# A nanobody against a DUF6980 protein

How does a small binder grip a surface that mixes exposed aromatic rings, acidic side chains and open backbone? Rings offer packing, charges need partners or water, and backbone hydrogen bonds demand precise geometry. That was the problem posed by our target, a DUF6980 domain-containing protein from Eubacteriales.

The target sequence: MMTFCCEDMKNNINTNCCEHNEKFQCSDSLIYYDLIFDEYGLIVHDGGNSYILIKFCPWCGAELPESKRDKWFEELEQLGYDSPYDKEIPQKYKSDKWYR

The starting nanobody: DVQLVESGGGLVQPGGSLRLSCAYSGSIRYIRSRDWYRQAPGKERELVAGIRRSLAYSADSTNYADSVKGRFTISRDSAKNTVYLQMNSLKPEDTAVYYCNAAIYRSSSVKSYWGQGTQVTVSS

Co-folded model of the target and the binder:
């Protein structure tokens, strides 16, 4: 079970409108959370899938974790996975288990 | 920076087929998502098909607009850094400018990049 810094963050991350199958297409969705990289993004509703990393919760002001995406790529490269995003990788890197 | 170049558009009769290609080049580290959009005159740009690498399942997942399911197929060739849209059983309502889009990891964001578009016209 994911624990978020506040109820407003939790509610927005879990927002999904009935009209769309894609979170980025739902105008009420403001925050995207990527569990594997432990990163929070402010969604840019530009018609695509853009987001900007944020450092603090916009509701409660809590400091958010720094994104782990660079470390994820670095660790897998050190293990010999040149293109880890496109290859079969060790199971722990497919969830938050690689950094918990 | 990043360039996306579409090709394969053109004029085709109803019931015909076209294959669109989108080649990615430039300063690309990792691509989060690859999509095709289209925009008909007087209408908003709409998502047609998307392909994402699902890290949880180590597999690509695809999604399609309801209007194209069963007729269009998105695929990619990782060796050529290219995405395809195979369009079969084309209808006049498929007439639009088709745009490819890639969402790419940047140091403090994920940013979408767009191609210039390629015209597809389905007409007798």
């Amino acid at each position: 079970m994911m624990t978020f810094c506040c109820e407003d963050m939790k509610n927005n991350i879990n927002t999904n409108c009935c009209e769309h199958n894609e979170k980025f297409q739902c105008s009420d969705s403001l925050i995207y959370y990527d569990l594997i990289f432990d990163e929070y993004g402010l969604i840019v509703h530009d018609g695509g899938n853009s987001y900007i990393l944020i450092k603090f919760c916009p509701w409660c002001g809590a400091e958010l974790p720094e994104s782990k995406r660079d470390k994820w790529f670095e660790e897998l490269e050190q293990l010999g996975y040149d293109s880890p995003y496109d290859k079969e990788i060790p199971q722990k890197y497919k969830s938050d288990k690689w950094y918990r | 920076d990043v360039q996306l170049v579409e090709s394969g558009g053109g004029l085709v009769q109803p019931g015909g087929s076209l294959r669109l290609s989108c080649a990615y080049s430039g300063s690309i580290r990792y691509i989060r998502s690859r999509d095709w959009y289209r925009q008909a005159p007087g209408k908003e740009r709409e998502l047609v098909a998307g392909i994402r690498r699902s890290l949880a399942y180590s597999a690509d997942s695809t999604n399609y607009a309801d209007s194209v399911k069963g007729r269009f197929t998105i695929s990619r060739d990782s060796a050529k850094n290219t995405v395809y849209l195979q369009m079969n059983s084309l209808k006049p309502e498929d007439t639009a400018v088709y745009y490819c889009n890639a969402a790419i990891y940047r140091s403090s964001s994920v940013k979408s990049y767009w191609g210039q578009g390629t015209q597809v016209t389905v007409s007798s």

Numbering ran sequentially along each chain, without an antibody scheme. Every structure and binding effect came from a prediction model's assessment of the interface, and nothing was measured. Each candidate carried substitutions in the incumbent, the best binder so far, and was compared with it.

## Around the three loops

We began with Ser58Val in CDR2, where serine only grazed the target's Glu88, Ile89 and Lys94. Predicted affinity came out flat. Valine made no steady contact, suggesting that this position contributed little in the starting design, which remained the incumbent.

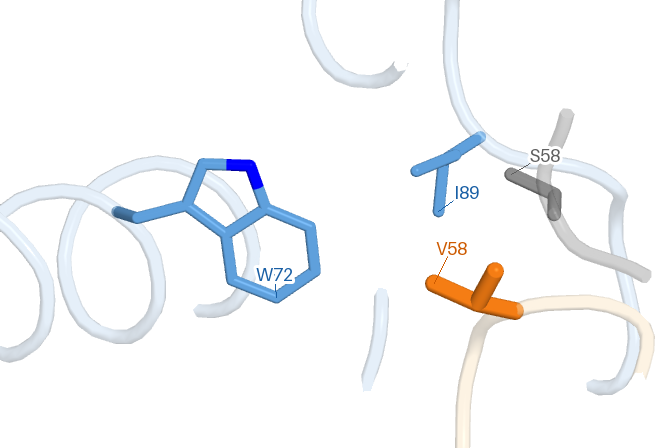
Ser58Val near target Trp72 and Ile89, with the old binder laid onto the new pose; close-ups show old side chains gray, new ones orange and target residues blue. The close-ups each come from a single predicted structure, whose polar contacts are dashed; the text follows the consensus of the predictions, so the two can differ.

Tyr30Phe removed the hydroxyl from a CDR1 ring resting on the target's Phe73 and Tyr85. It weakened predicted binding. Phenylalanine kept both partners and added Pro84, so the contacts left the loss unexplained.

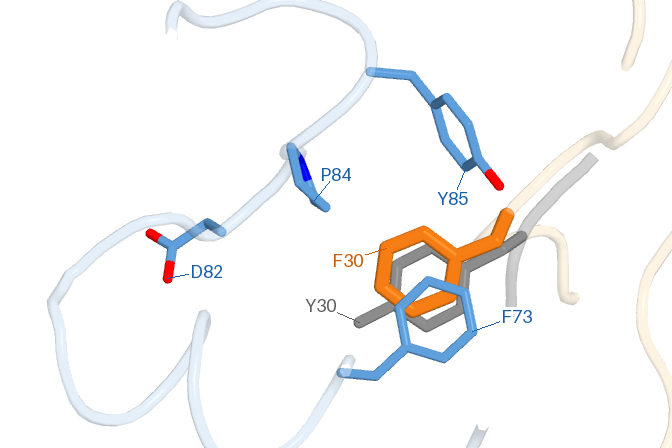
Tyr30Phe with target Phe73, Pro84 and Tyr85.

Asp35Tyr replaced a CDR1 residue hydrogen-bonded to the target's Asn49. Introduced into the incumbent, it produced a large loss in computed binding. The ring packed on Asn49, but both that bond and one from the binder's Ser33 vanished. Bulk had probably disrupted a small polar network.

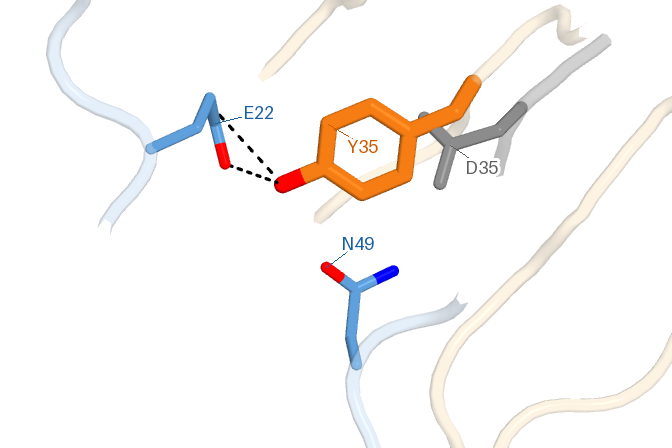
Asp35Tyr with target Glu22 and Asn49.

In CDR3, Ser109Tyr changed a residue whose backbone bonded to the target's Arg69. It yielded a looser binder in the model. Tyrosine packed on target Ile52 but gave up the bond, apparently a poor trade.

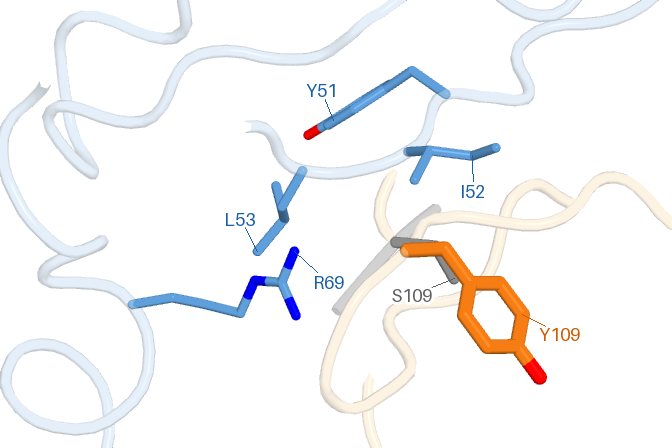
Ser109Tyr with target Ile52 and Arg69.

Next came Arg53Tyr in CDR2. Arginine had packed on the target's Tyr85 and Asp86 and bonded to the Tyr85 backbone. The variant was expected to bind more tightly, and became the incumbent. Tyrosine retained the packing, extended it to Lys87 and bonded to the Glu88 backbone. A broad ring with a polar tip seemed to suit this target loop.

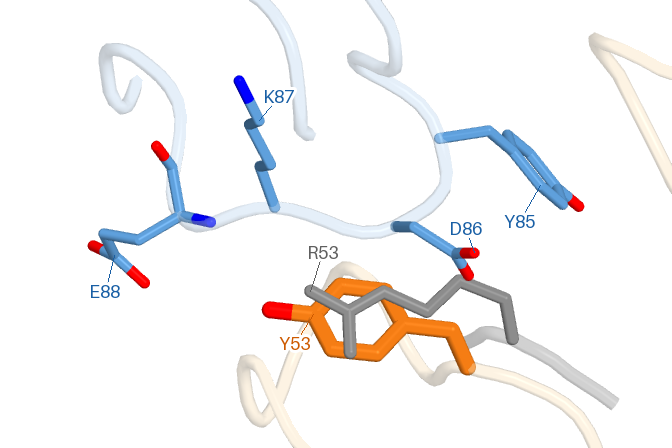
Arg53Tyr with target Tyr85, Asp86, Lys87 and Glu88.

What about the same exchange in CDR3, Arg106Tyr, where the backbone bonded to the target's Arg69? It lowered predicted affinity. That bond survived, but the binder's Ser109 lost its own to Arg69, perhaps because the loop settled differently.

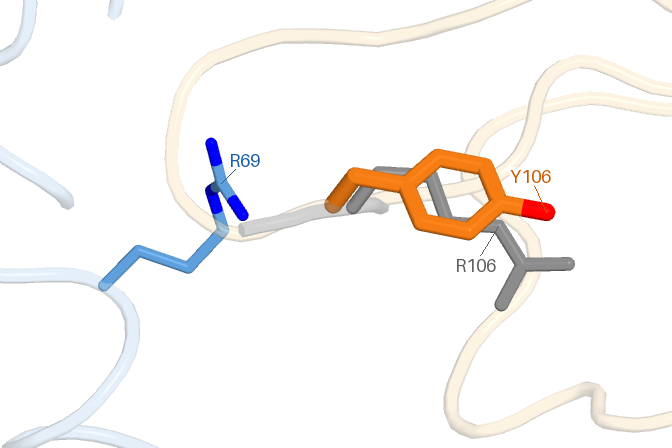
Arg106Tyr with target Arg69.

## The target's strand edge and nearby charges

One candidate combined Ser33Met and Ser112Phe. The CDR1 serine had hydrogen-bonded to the target's Asn49, and the CDR3 serine to Ser50 and the Asn49 backbone. Predicted affinity fell sharply. The model could not place the binder reliably. Larger, greasy side chains may have crowded this polar patch, though neither could be blamed alone.

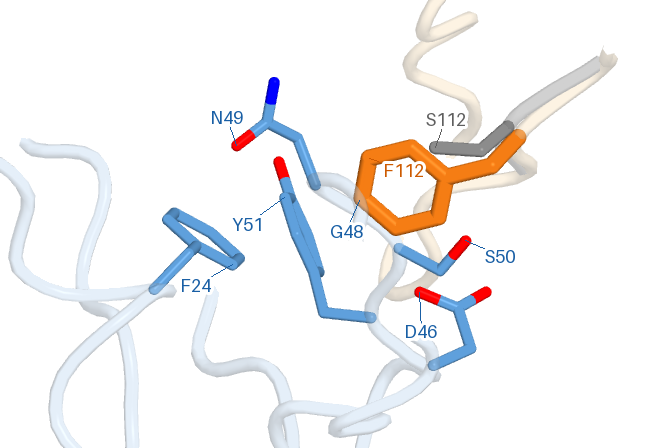
Ser112Phe near target Asp46, Asn49 and Ser50, with the variant laid onto the earlier design's pose.

Arg52His altered a CDR2 residue that formed a salt bridge with the target's Glu22 in the incumbent. The substitution weakened computed binding. Histidine, shorter and mostly neutral, found no lasting contact, so losing the bridge was the likely cost.

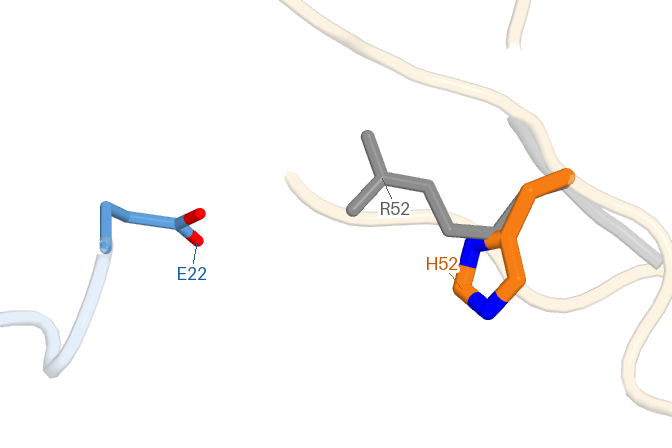
Arg52His with target Glu22.

Ser108Arg and Val110Ser came together. These CDR3 residues paired backbone to backbone with the target's Leu53 and Tyr51, respectively, and valine also packed on Tyr51. The pair produced a steep predicted loss. Those contacts persisted, and arginine added packing on Leu53, but the binder's Tyr30 and Arg32 lost hydrogen bonds. Valine's preference for strand geometry might have mattered, but the effects were not separated.

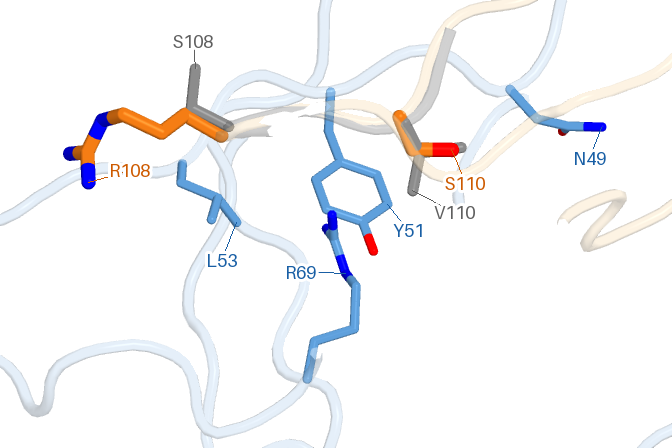
Ser108Arg and Val110Ser with target Tyr51 and Leu53.

Ser58Asp returned to a serine that now hydrogen-bonded to the target's Glu88 and Lys94. It yielded a much looser binder by prediction. Aspartate formed a salt bridge with Lys94 but sat close to Glu88. Since neutral valine had been tolerated earlier, charge repulsion was a plausible cause.

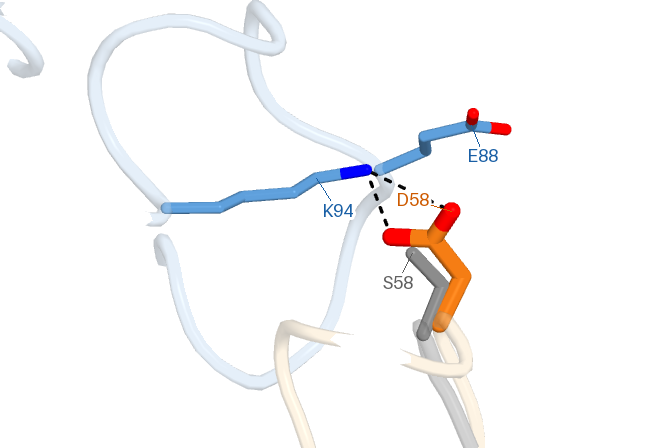
Ser58Asp with target Glu88 and Lys94.

## The aromatic patch and its surroundings

Tyr105Ser removed a CDR3 ring that packed on the target's Phe37, Arg69, Phe73 and Tyr85 and hydrogen-bonded to Tyr85. This variant was expected to bind less tightly. Serine kept the Arg69 and Tyr85 contacts but reached neither phenylalanine, which probably mattered in this pose.

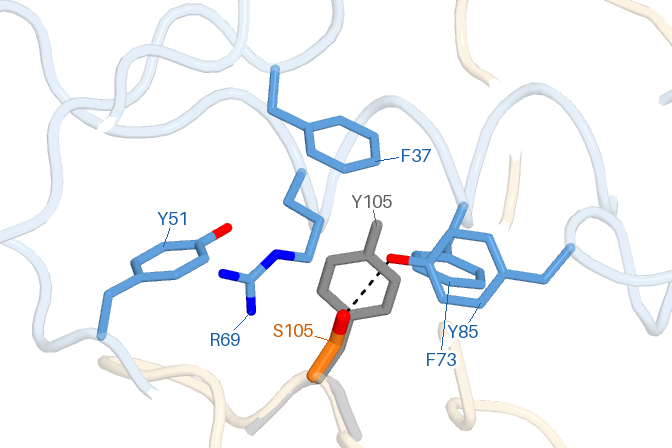
Tyr105Ser with target Phe37, Arg69, Phe73 and Tyr85.

Then came Val110Pro, at the residue that packed on the target's Tyr51 and paired with its backbone. What did it do? It lowered modelled affinity drastically, and no trustworthy complex emerged. Proline lacks an amide hydrogen and constrains the chain, so it probably broke the strand pairing.

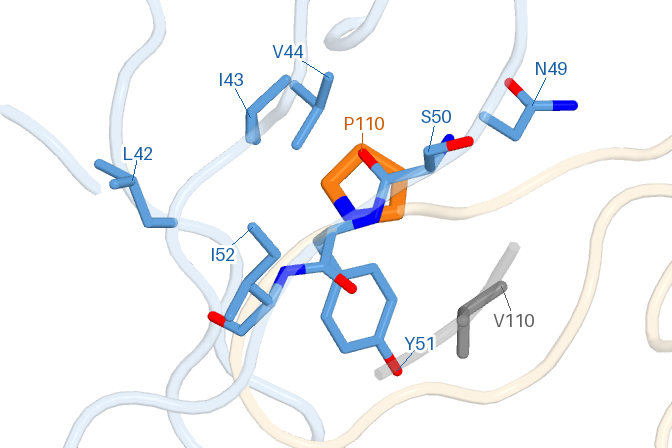
Val110Pro near target Ser50, Tyr51 and Ile52, with the variant laid onto the earlier design's pose.

Tyr30Leu replaced a tyrosine that now packed on the target's Phe73 and Pro84 and hydrogen-bonded to Glu77. Predicted affinity went far down. Leucine touched Phe37, Phe73, Pro84 and Tyr85 but could not bond to Glu77. Together with the phenylalanine result, this suggested that both ring and hydroxyl counted.

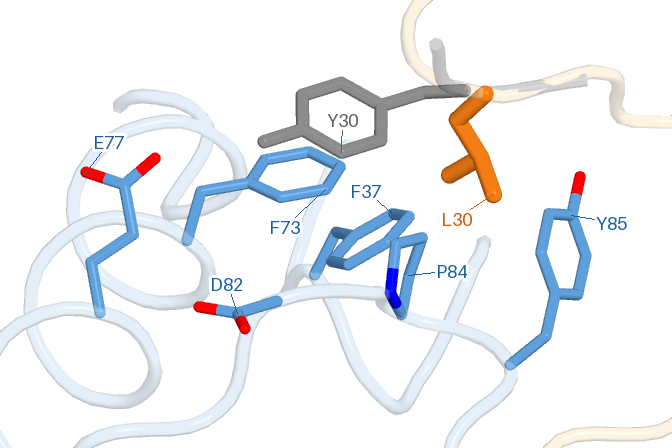
Tyr30Leu with target Phe37, Phe73, Glu77, Pro84 and Tyr85.

Arg52Lys kept the positive charge at the position bridging to the target's Glu22. The substitution weakened predicted binding. Lysine bonded to target Tyr32 instead, so arginine's reach and forked tip seemed to matter beyond charge alone.

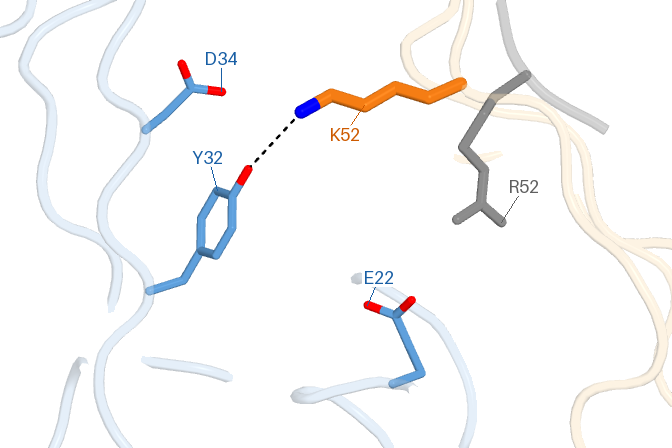
Arg52Lys with target Glu22, Tyr32 and Asp34.

Leu55Ile was paired with Tyr105Asp. The CDR2 leucine had rested on the target's Trp72 and Tyr85, and the tyrosine on Phe37, Arg69, Phe73 and Tyr85. Together they produced no net change in computed binding, and the incumbent stayed. The pose shifted: isoleucine only brushed target Tyr32, while aspartate held Arg69 and Tyr85. New salt bridges from the binder's Arg32 to target Asp34 and Glu39 may have offset the lost packing.

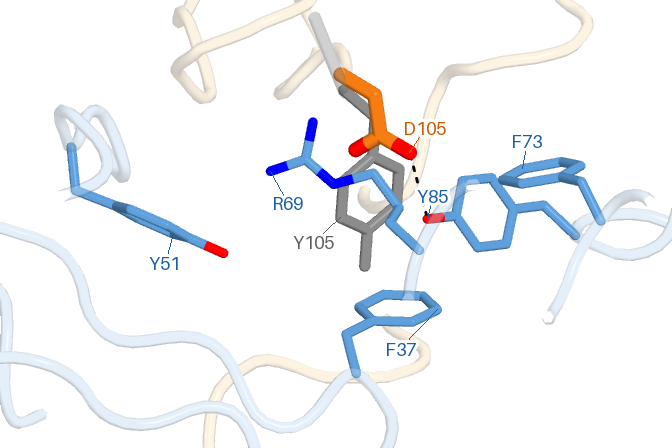
Tyr105Asp with target Phe37, Arg69, Phe73 and Tyr85.

## The target's acidic residues and loops

Arg29Asp came with Tyr53Arg. The CDR1 arginine had formed a salt bridge with the target's Glu77, while the tyrosine lay along Tyr85 to Glu88. Applied together, they yielded a far looser predicted binder. Aspartate had no stable partner, and the restored arginine contacted only Tyr85. Undoing the earlier gain probably hurt, and the broken bridge may have added to it.

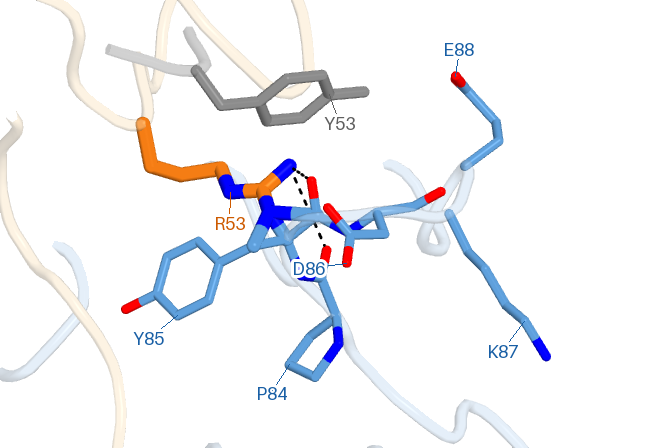
Tyr53Arg with target Tyr85, Asp86, Lys87 and Glu88.

Tyr30Asn put a small polar group in place of the tyrosine touching the target's Phe73, Pro84 and Glu77. The variant was expected to bind much less tightly. Asparagine scarcely reached Phe73, so polarity apparently could not replace the ring and its reach.

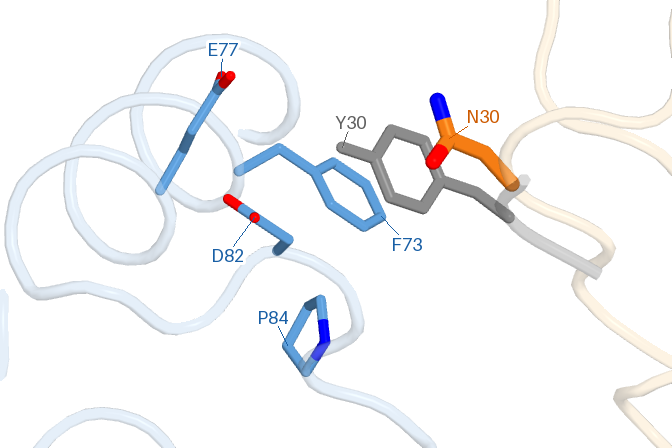
Tyr30Asn with target Phe73, Glu77 and Pro84.

Another candidate joined Leu55Ile with Ser112Asp. Leucine had packed on the target's Trp72 and Tyr85, and serine had bonded to Asn49 and Ser50. What did this pair do? It raised predicted affinity and became the incumbent. Isoleucine added target Ile36 and Phe37 to its packing. Aspartate packed along Gly48 to Ser50 and hydrogen-bonded to Asn49 and Ser50, despite the like charge of nearby target Asp46. A closer fit at either site could have explained the gain, as neither substitution was tested alone.

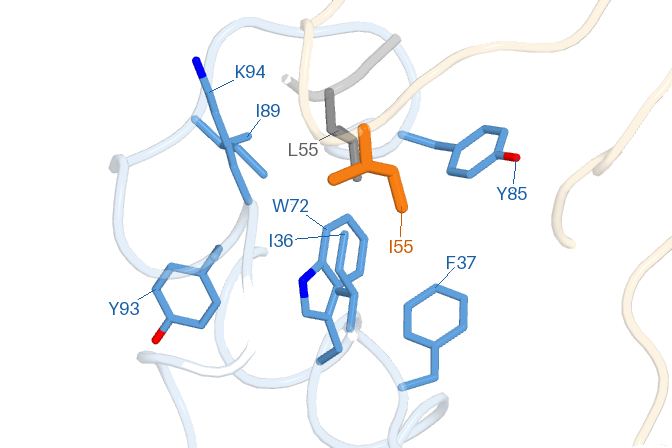
Leu55Ile with target Ile36, Phe37, Trp72 and Tyr85.

Tyr53Thr shortened a residue that packed on the target's Tyr85 and Asp86 and now bonded to the Lys87 backbone. Predicted affinity went down. Threonine touched only Tyr85, presumably too short to span the loop, and the incumbent stayed.

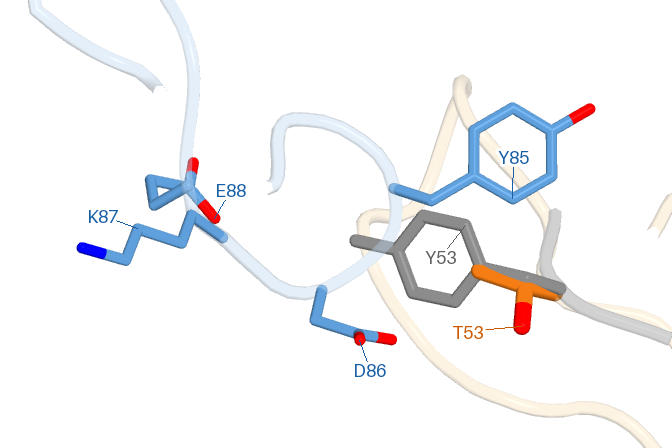
Tyr53Thr with target Tyr85, Asp86 and Lys87.

## The complex as a whole

The best design carried Arg53Tyr, Leu55Ile and Ser112Asp. It was predicted to bind far better than the start, with a confidently modelled interface.

Its sequence: DVQLVESGGGLVQPGGSLRLSCAYSGSIRYIRSRDWYRQAPGKERELVAGIRYSIAYSADSTNYADSVKGRFTISRDSAKNTVYLQMNSLKPEDTAVYYCNAAIYRSSSVKDYWGQGTQVTVSS

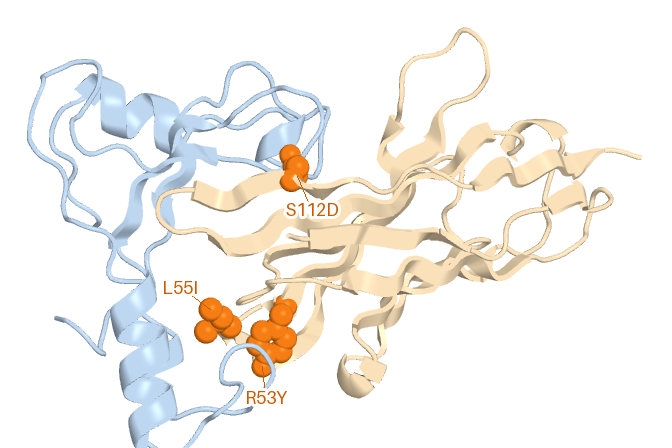
The final complex, with the target pale blue, the binder pale orange and side chains that differ from the start as orange spheres.

So what did this target want? Around its aromatic patch and Tyr85 loop, the predictions favored tyrosines at binder positions 30 and 53, combining flat packing surfaces with hydrogen-bonding tips. They also favored tyrosine at 105 over serine, and accommodated a branched hydrophobe at 55. Along the target's Tyr51 to Leu53 strand, they favored intact backbone pairing through binder Ser108 and Val110, with Arg106 and Ser109 holding target Arg69. Near target Asn49, they favored compact polar residues at binder positions 33, 35 and 112, and opposite target Glu22, arginine at 52.

The predictions argued against bulk beside target Asn49 or at binder positions 106 and 109, proline in the paired strand, and any of the tested replacements for binder Tyr30. They also disfavored an acid at binder position 58, where even a new salt bridge did not make up for the change.